The target is a uridine kinase family protein from Microbacteriaceae.

Target sequence: MSPRTVGIDEVVTQITALRDARTPVIVGIDGAGGSGKSTLAAAIAERLGADAVVIPMDDFIVRERMLDDSWDRGWDHDRLLQQVITPLRRGEPVVYQRREWSSNSLSDPIAVPGASIVIVEGITALHPTLAPHWDLAIWVETDAMIALERGRARDAGNENAQHWELWSSNDARYRAEHEPHGRADLIVRGA

Starting binder, a nanobody numbered sequentially along its chain: QVQLVESGGALVQPGGSLRLSCAASGFDNDGIKVRWYRQAPGKEREWVAGMDRGGDYKSYEDSVKGRFTISRDDARNTVYLQMNSLKPEDTAVYYCNVRSLGPYWGQGTQVTVSS

Computed backbone of the complex, before any changes:
């Protein structure tokens, strides 16, 4: 049961094949920090047009857990399930709250436009608590050193640059403990 | 040709148990993701249970947690839904769906929980 490594064209083809007028297609995209998950999600959504929306896992961060050795609890999976996945499964409007990094508070409600394809992307999207909910599960595979360097470059000049060794280590432990790459339907190599 | 056949639905008393089966054939795939849905009269189809591709991780709609169990037999290409402690609100047509096959829905199997 090894997942296939594919390019974005095959990913878009498989998402399109899953379309059902009665239920949205829910896609999970996971990978290490700096691996290119957000870029892939945006590219897929662009190919699919107005019929796709992207919900970033970073809207569900628990800030205090991102800064210590709580490697598998840094995302609020319960709120994601309650505010996004459950409404989708019930055919109800999706209205969720983002965790603001700077204030560490929840935002006002954010209404998500109706779409037949919903992409949830970010670290821990393929965690066991979430994996059973995805119609298509994608792992973005990128060399750990390349991903780390991208993350550091992105945060150069801000306070988060100092945390990337911790976050890279946490990503490695997540990969080792839960093997999300082995349970993905498809693997996409990060650029 | 792809076929999904649900079976095992029946009329049962509250508190009773049923085991539904979903037999899948006509496709060449390993690691099939199977979902159970249900549709009560006048309501939208709702997701009931699912498992990941590996079969190791399972999730359930809140109203059925602890009462329903999804499982599979890879050798027979069959998925099961064990339903215990049934309640009148579990009355519905139950469907299995293999999302890797596109929008295939069988005719379903009727579960009626009534005294």
């Amino acid at each position: 049961m090894s997942p296939r490594t594919v390019g974005i064209d095959e990913v878009v083809t498989q998402i399109t094949a899953l379309r059902d007028a009665r239920t949205p297609v829910i896609v999970g995209i996971d990978g290490a920090g700096g691996s290119g998950k957000s870029t892939l999600a945006a590219a897929i959504a662009e190919r699919l047009g107005a019929d796709a929306v992207v919900i970033p896992m970073d809207d569900f961060i628990v800030r205090e857990r991102m800064l210590d050795d709580s490697w598998d609890r840094g995302w609020d999976h319960d709120r994601l399930l309650q505010q996004v996945i459950t409404p989708l499964r019930r055919g109800e409007p999706v209205v969720y709250q983002r965790r603001e990094w700077s204030s560490n508070s929840l935002s006002d409600p954010i209404a998500v436009p109706g779409a037949s394809i919903v992409i949830v992307e970010g670290i821990t999207a393929l965690h066991p608590t979430l994996a059973p909910h995805w119609d298509l599960a994608i792992w973005v595979e990128t060399d750990a050193m390349i991903a780390l360097e991208r993350g550091r470059a992105r945060d150069a000049g801000n306070e988060n640059a100092q945390h990337w060794e911790l976050w890279s280590s946490n990503d490695a432990r997540y990969r080792a403990e839960h093997e999300p790459h082995g349970r993905a339907d498809l693997i996409v190599r990060g650029a | 040709q792809v076929q999904l056949v649900e079976s095992g639905g029946a009329l049962v008393q509250p508190g009773g148990s049923l085991r539904l089966s979903c037999a899948a054939s006509g496709f060449d795939n390993d690691g099939i993701k199977v979902r159970w849905y249900r549709q009560a009269p006048g309501k939208e189809r709702e997701w009931v249970a699912g498992m990941d591709r590996g079969g190791d991780y399972k999730s359930y709609e809140d109203s059925v947690k602890g009462r329903f169990t999804i499982s599979r037999d890879d050798a027979r290409n069959t998925v099961y839904l064990q339903m215990n402690s049934l309640k009148p609100e579990d009355t519905a047509v139950y469907y299995c769906n293999v999302r890797s096959l596109g929008p295939y829905w069988g005719q379903g199997t009727q579960v009626t929980v009534s005294s």

All structures and binding outcomes here are computed predictions, not measurements.

Q: Does the variant with D to I at position 52 and S to L at 100 enhance binding?

A: No, it greatly reduces predicted binding. The binder's D52, in CDR2, rests against target A131 and forms a salt bridge with R183, while S100, in CDR3, only grazes target L18. The variant has no reliable pose. Isoleucine cannot make that salt bridge, a plausible cause, though either substitution could be responsible.

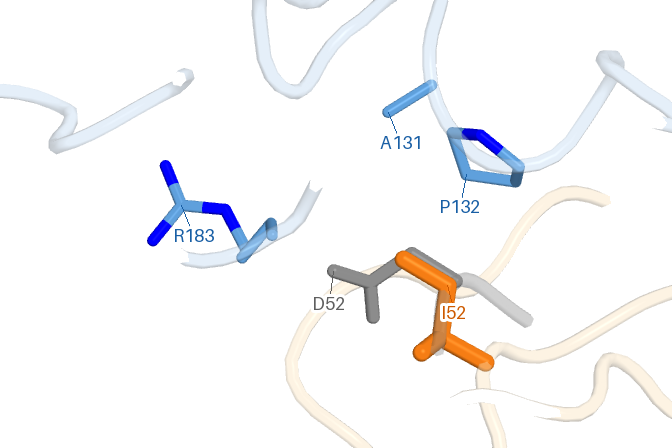
D to I at 52, overlaid on the earlier pose near target A131, P132 and R183, with the old side chain gray, the new one orange and target residues blue. Only one of the repeated predictions is pictured each time, with dashes for its possible hydrogen bonds; the description keeps to bonds found in a majority of the models.

Q: Does P to L at position 103 strengthen binding?

A: Yes, it strengthens predicted binding and becomes the running best. Proline at this CDR3 position contacts target D20, and leucine reaches L18 as well, probably a favorable pairing of nonpolar side chains. The binder's Y37 also gains contact with target T23 and a hydrogen bond to R89, and its R45 settles against target R22, while its D30 leaves target M1.

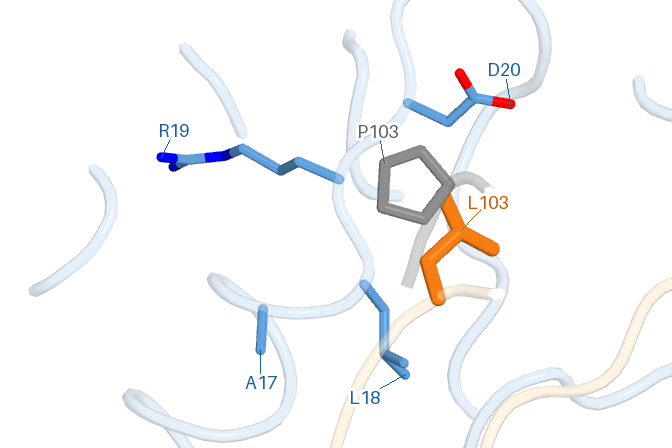
P to L at 103, beside target A17, L18, R19 and D20.

Q: What do G to I at position 50 and G to M at 102 do to binding?

A: They sharply weaken predicted binding, leaving no dependable pose. The binder's G50, in CDR2, brushes target P132, and G102, in CDR3, brushes A17 and L18. Larger side chains may crowd these spots or restrict a backbone that needs glycine's freedom.

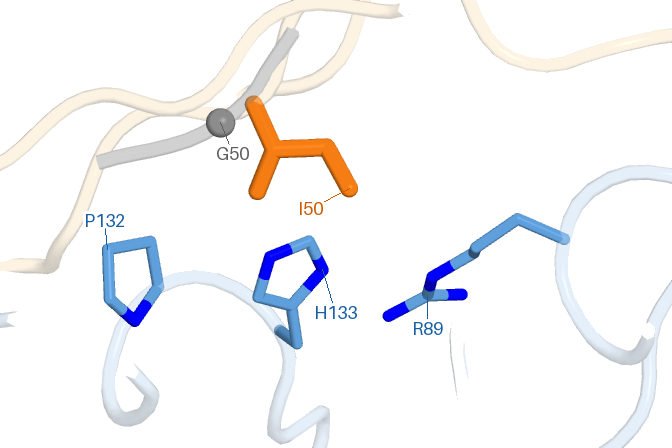
G to I at 50, with target R89, P132 and H133.

Q: Is the variant with K to L at position 33 worse at binding than the running best?

A: Yes, it is predicted to be far worse, with no convincing pose. The binder's K33, in CDR1, hydrogen-bonds to the backbone of target W134 and forms a salt bridge with D185. Leucine's side chain can do neither, which suggests these target loops need a positive, polar partner.

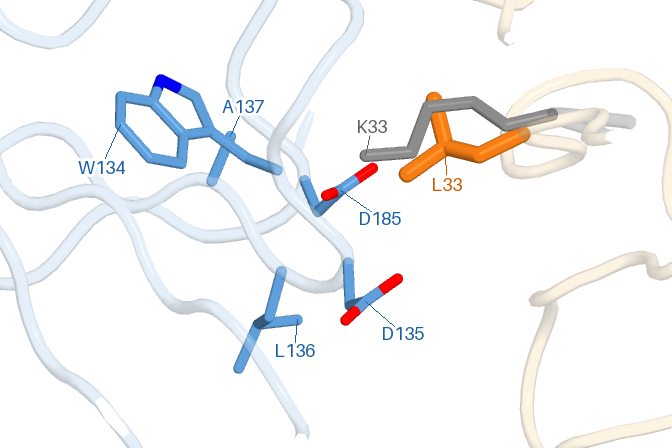
K to L at 33, overlaid on the earlier pose near target W134, D135 and D185.

Q: Does the variant with N to I at position 29 and R to G at 99 enhance binding?

A: No, predicted binding drops steeply and the pose becomes uncertain. The binder's N29 has no consistent target contact, whereas R99, in CDR3, lies against target L18 and D135. Losing that long, positive side chain is the likelier cause.

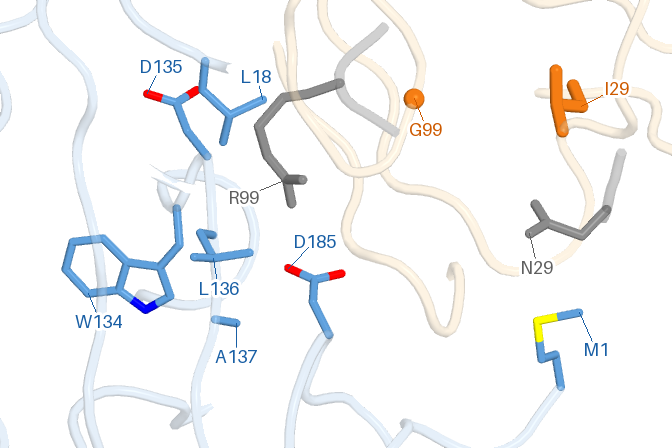
R to G at 99 and N to I at 29, overlaid on the earlier pose near target M1, L18 and D135.

Q: Do K to V at position 58 and L to R at 103 strengthen binding?

A: No, predicted binding gets weaker. Either residue at binder position 58 only skims target P132. R103 keeps leucine's contacts and adds hydrogen bonds to target T23 and the P24 backbone, plus a salt bridge with D135. Binder R99 also reaches target D185. However, binder Y37 loses target T23 and R89, and binder W47 loses a backbone hydrogen bond with R89. New polar contacts do not guarantee a gain, perhaps because burying a charge is costly.

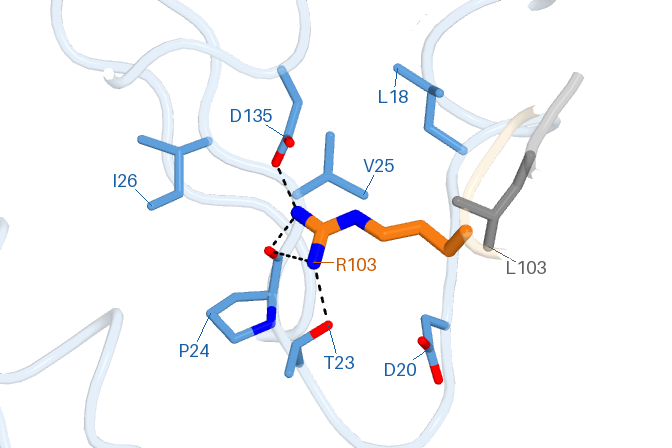
L to R at 103, with target L18, D20, T23, P24 and D135.

Q: What do D to Y at position 52 and R to F at 99 do to binding?

A: They greatly weaken predicted binding, and no trustworthy pose emerges. Uncharged rings replace the binder's partners for target R183 and D135, so lost charge pairing and added bulk are both possible causes.

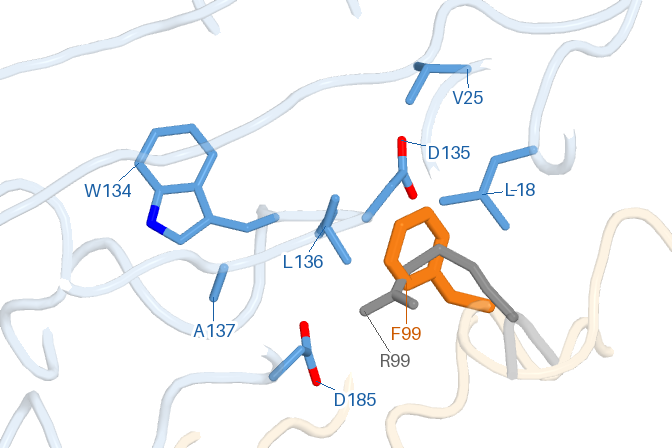
R to F at 99, overlaid on the earlier pose near target L18, D135 and D185.

Q: Is the variant with G to E at position 50 and R to Y at 99 worse at binding than the running best?

A: Yes, far worse in the prediction, again without a reliable pose. Glutamate brings bulk and charge to the binder's light contact with target P132, and tyrosine removes the positive charge beside target D135. Their effects cannot be separated.

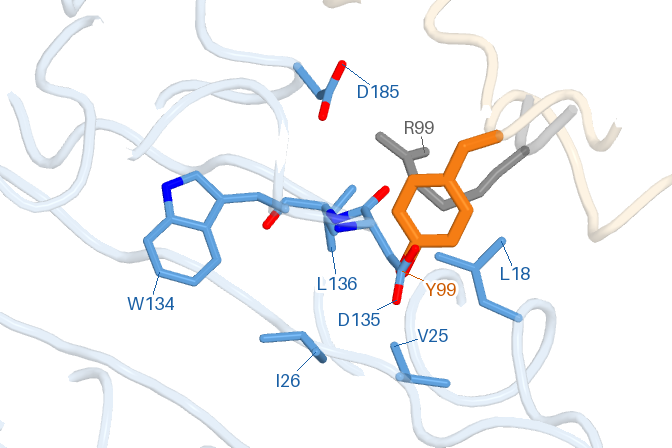
R to Y at 99, overlaid on the earlier pose near target L18, D135 and D185.

Q: Does the variant with G to V at position 54 and L to M at 101 enhance binding?

A: Yes, it enhances predicted binding and is the new running best. Neither original residue touches the target consistently. Now V54, in CDR2, leans on target R183, and M101, in CDR3, grazes Q14. Valine may help by covering the arginine's nonpolar stem, though it is not tested alone. The gain comes despite lost hydrogen bonds from binder Y37 and W47 to target R89, and from binder S59 to target H133.

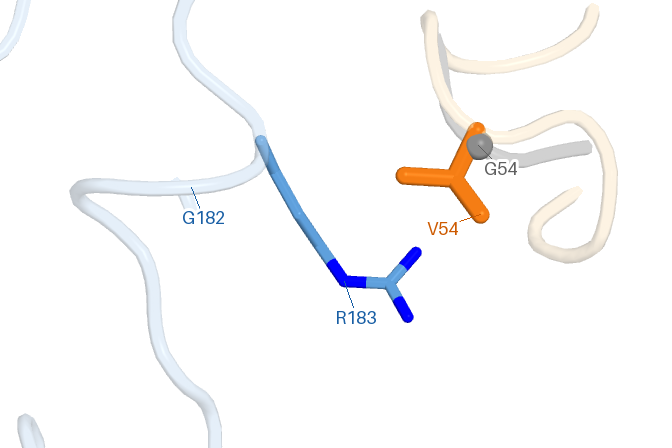
G to V at 54, beside target G182 and R183.

Q: Do G to D at position 55 and S to L at 100 strengthen binding?

A: No, predicted binding gets much weaker, with no credible pose. The binder's G55 has no regular target contact and S100 scarcely meets target L18, so contacts do not explain this result.

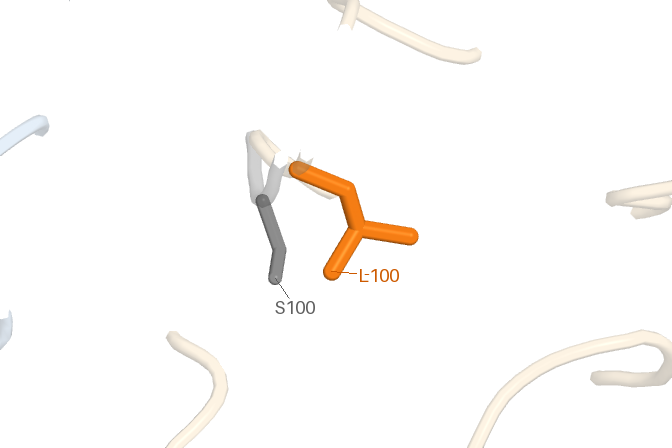
S to L at 100, overlaid on the earlier pose, with no target residue close enough to draw.

Q: What does R to D at position 99 do to binding?

A: It severely weakens predicted binding and leaves the pose unresolved. In the running best, binder R99 lies against target L18, forms a salt bridge with D135, and hydrogen-bonds to T23 and the backbones of L18 and P24. Aspartate is shorter and would repel D135. This lone substitution supports a need for arginine's reach and charge.

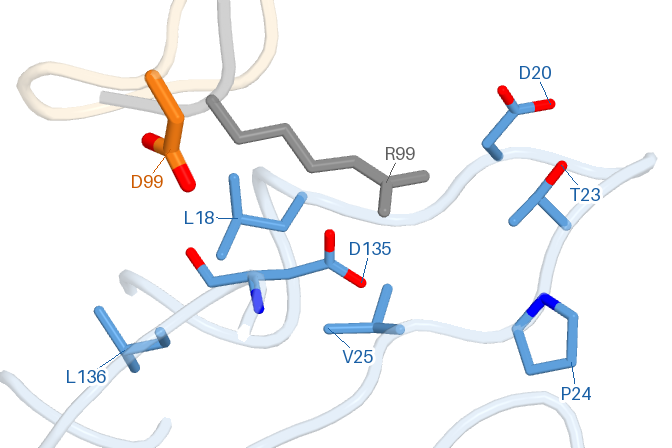
R to D at 99, with target L18, T23, P24 and D135.

Q: Is the variant with D to I at position 52 and G to D at 55 worse at binding than the running best?

A: Yes, it is predicted to be much worse, and it docks differently. Binder position 52 leaves target A131 and R183 to sit against R89, while the previously unengaged position 55 forms salt bridges with target R89 and R90. These apparently fail to make up for the original arrangement.

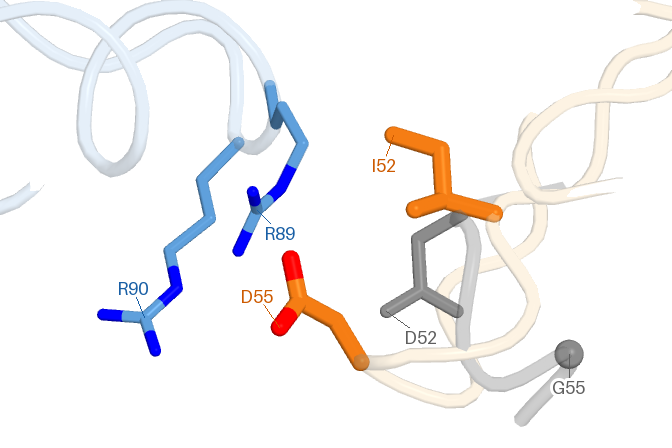
D to I at 52 and G to D at 55 near target R89 and R90, with the old binder overlaid on the new pose.

Q: Does the variant with K to T at position 58 and S to A at 59 enhance binding?

A: Yes, it enhances predicted binding and takes over as the running best. In CDR2, T58 grazes target P132 as lysine did, and A59 keeps serine's contacts with P132 and H133. Serine's hydrogen bond is already gone, so a small nonpolar residue may suit this spot. Still, the contacts do not explain the gain: binder R35 loses packing against target D135, and binder R99 loses its hydrogen bond to target P24.

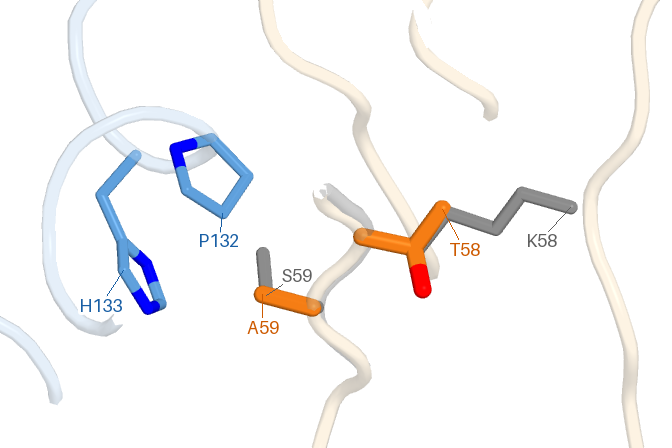
S to A at 59 and K to T at 58, beside target P132 and H133.

Q: Do K to N at position 33 and D to I at 52 strengthen binding?

A: No, predicted binding falls heavily, with no dependable pose. Asparagine can hydrogen-bond but is shorter than lysine and uncharged. Together the substitutions remove the binder's charges facing target D185 and R183, a likely explanation.

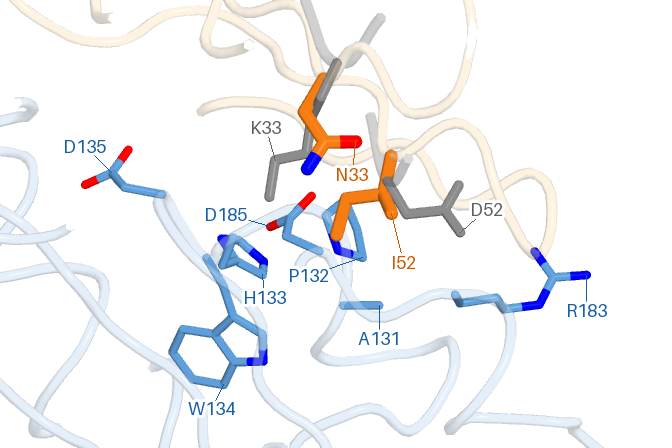
K to N at 33 and D to I at 52, overlaid on the earlier pose near target W134, R183 and D185.

Q: What do Y to V at position 57 and R to G at 99 do to binding?

A: They greatly weaken predicted binding. In CDR2, V57 keeps tyrosine's contacts with target P128 and P132 but misses R183. G99 gives up target L18 and D135 and just brushes D185. Binder R35 loses its salt bridge with target D135 and its hydrogen bond to the P132 backbone. It gains one to the D135 backbone, and binder D30 engages target M1, but these seem poor compensation.

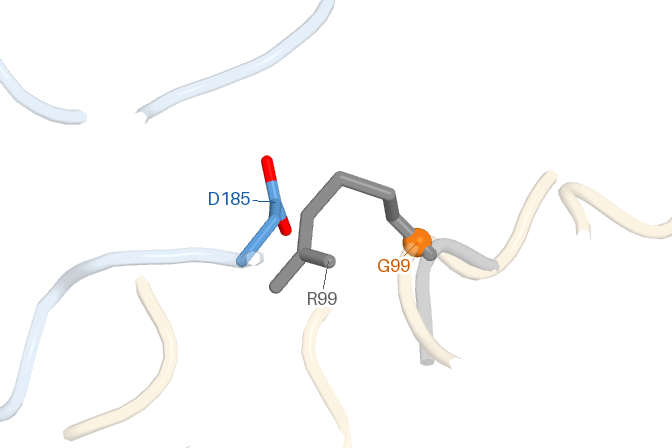
R to G at 99 near target D185, with the old binder overlaid on the new pose.

Q: Is the variant with D to I at position 52 and Y to V at 57 worse at binding than the running best?

A: Yes, it is predicted to be far worse, and no reliable pose is found. The binder's D52 and Y57 both engage target R183, so losing the charge and the ring together probably undermines that patch.

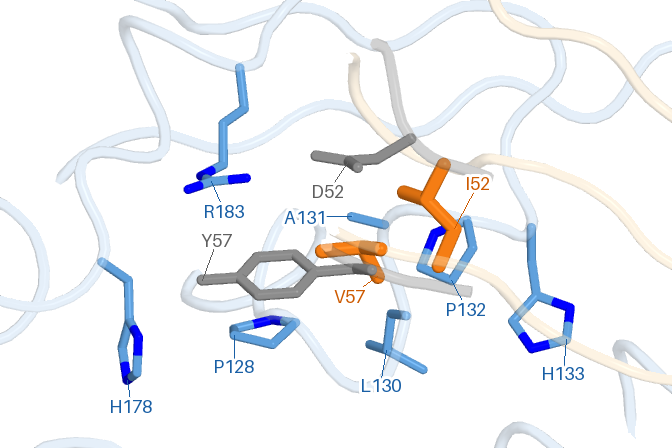
Y to V at 57 and D to I at 52, overlaid on the earlier pose near target P128, P132 and R183.

The best design overall carries G to V at 54, K to T at 58, S to A at 59, L to M at 101 and P to L at 103. It is predicted to bind far better than the starting binder, with moderate confidence in its interface.

Final sequence: QVQLVESGGALVQPGGSLRLSCAASGFDNDGIKVRWYRQAPGKEREWVAGMDRVGDYTAYEDSVKGRFTISRDDARNTVYLQMNSLKPEDTAVYYCNVRSMGLYWGQGTQVTVSS

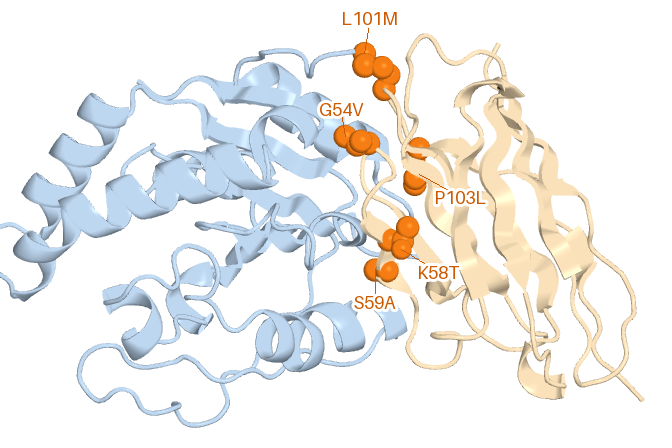
The final complex, with the target pale blue, the binder pale orange and side chains that differ from the start as orange spheres.

The predictions favor long, positive side chains facing the target's acidic loops: binder K33 at D185, and R35 and R99 at D135. Around target R183, they favor the binder's acidic D52 and D56, nonpolar V54 and aromatic Y57. Binder A59 fits against target P132 and H133, E61 pairs with target R90, and leucine outperforms proline at 103, near target D20.

They argue against replacing binder K33 or R99, each of which is costly in a lone substitution. Replacing D52, Y57 or the glycines at 50, 55 and 102, or placing leucine at 100 or arginine at 103, also looks unfavorable, although that evidence comes only from paired substitutions.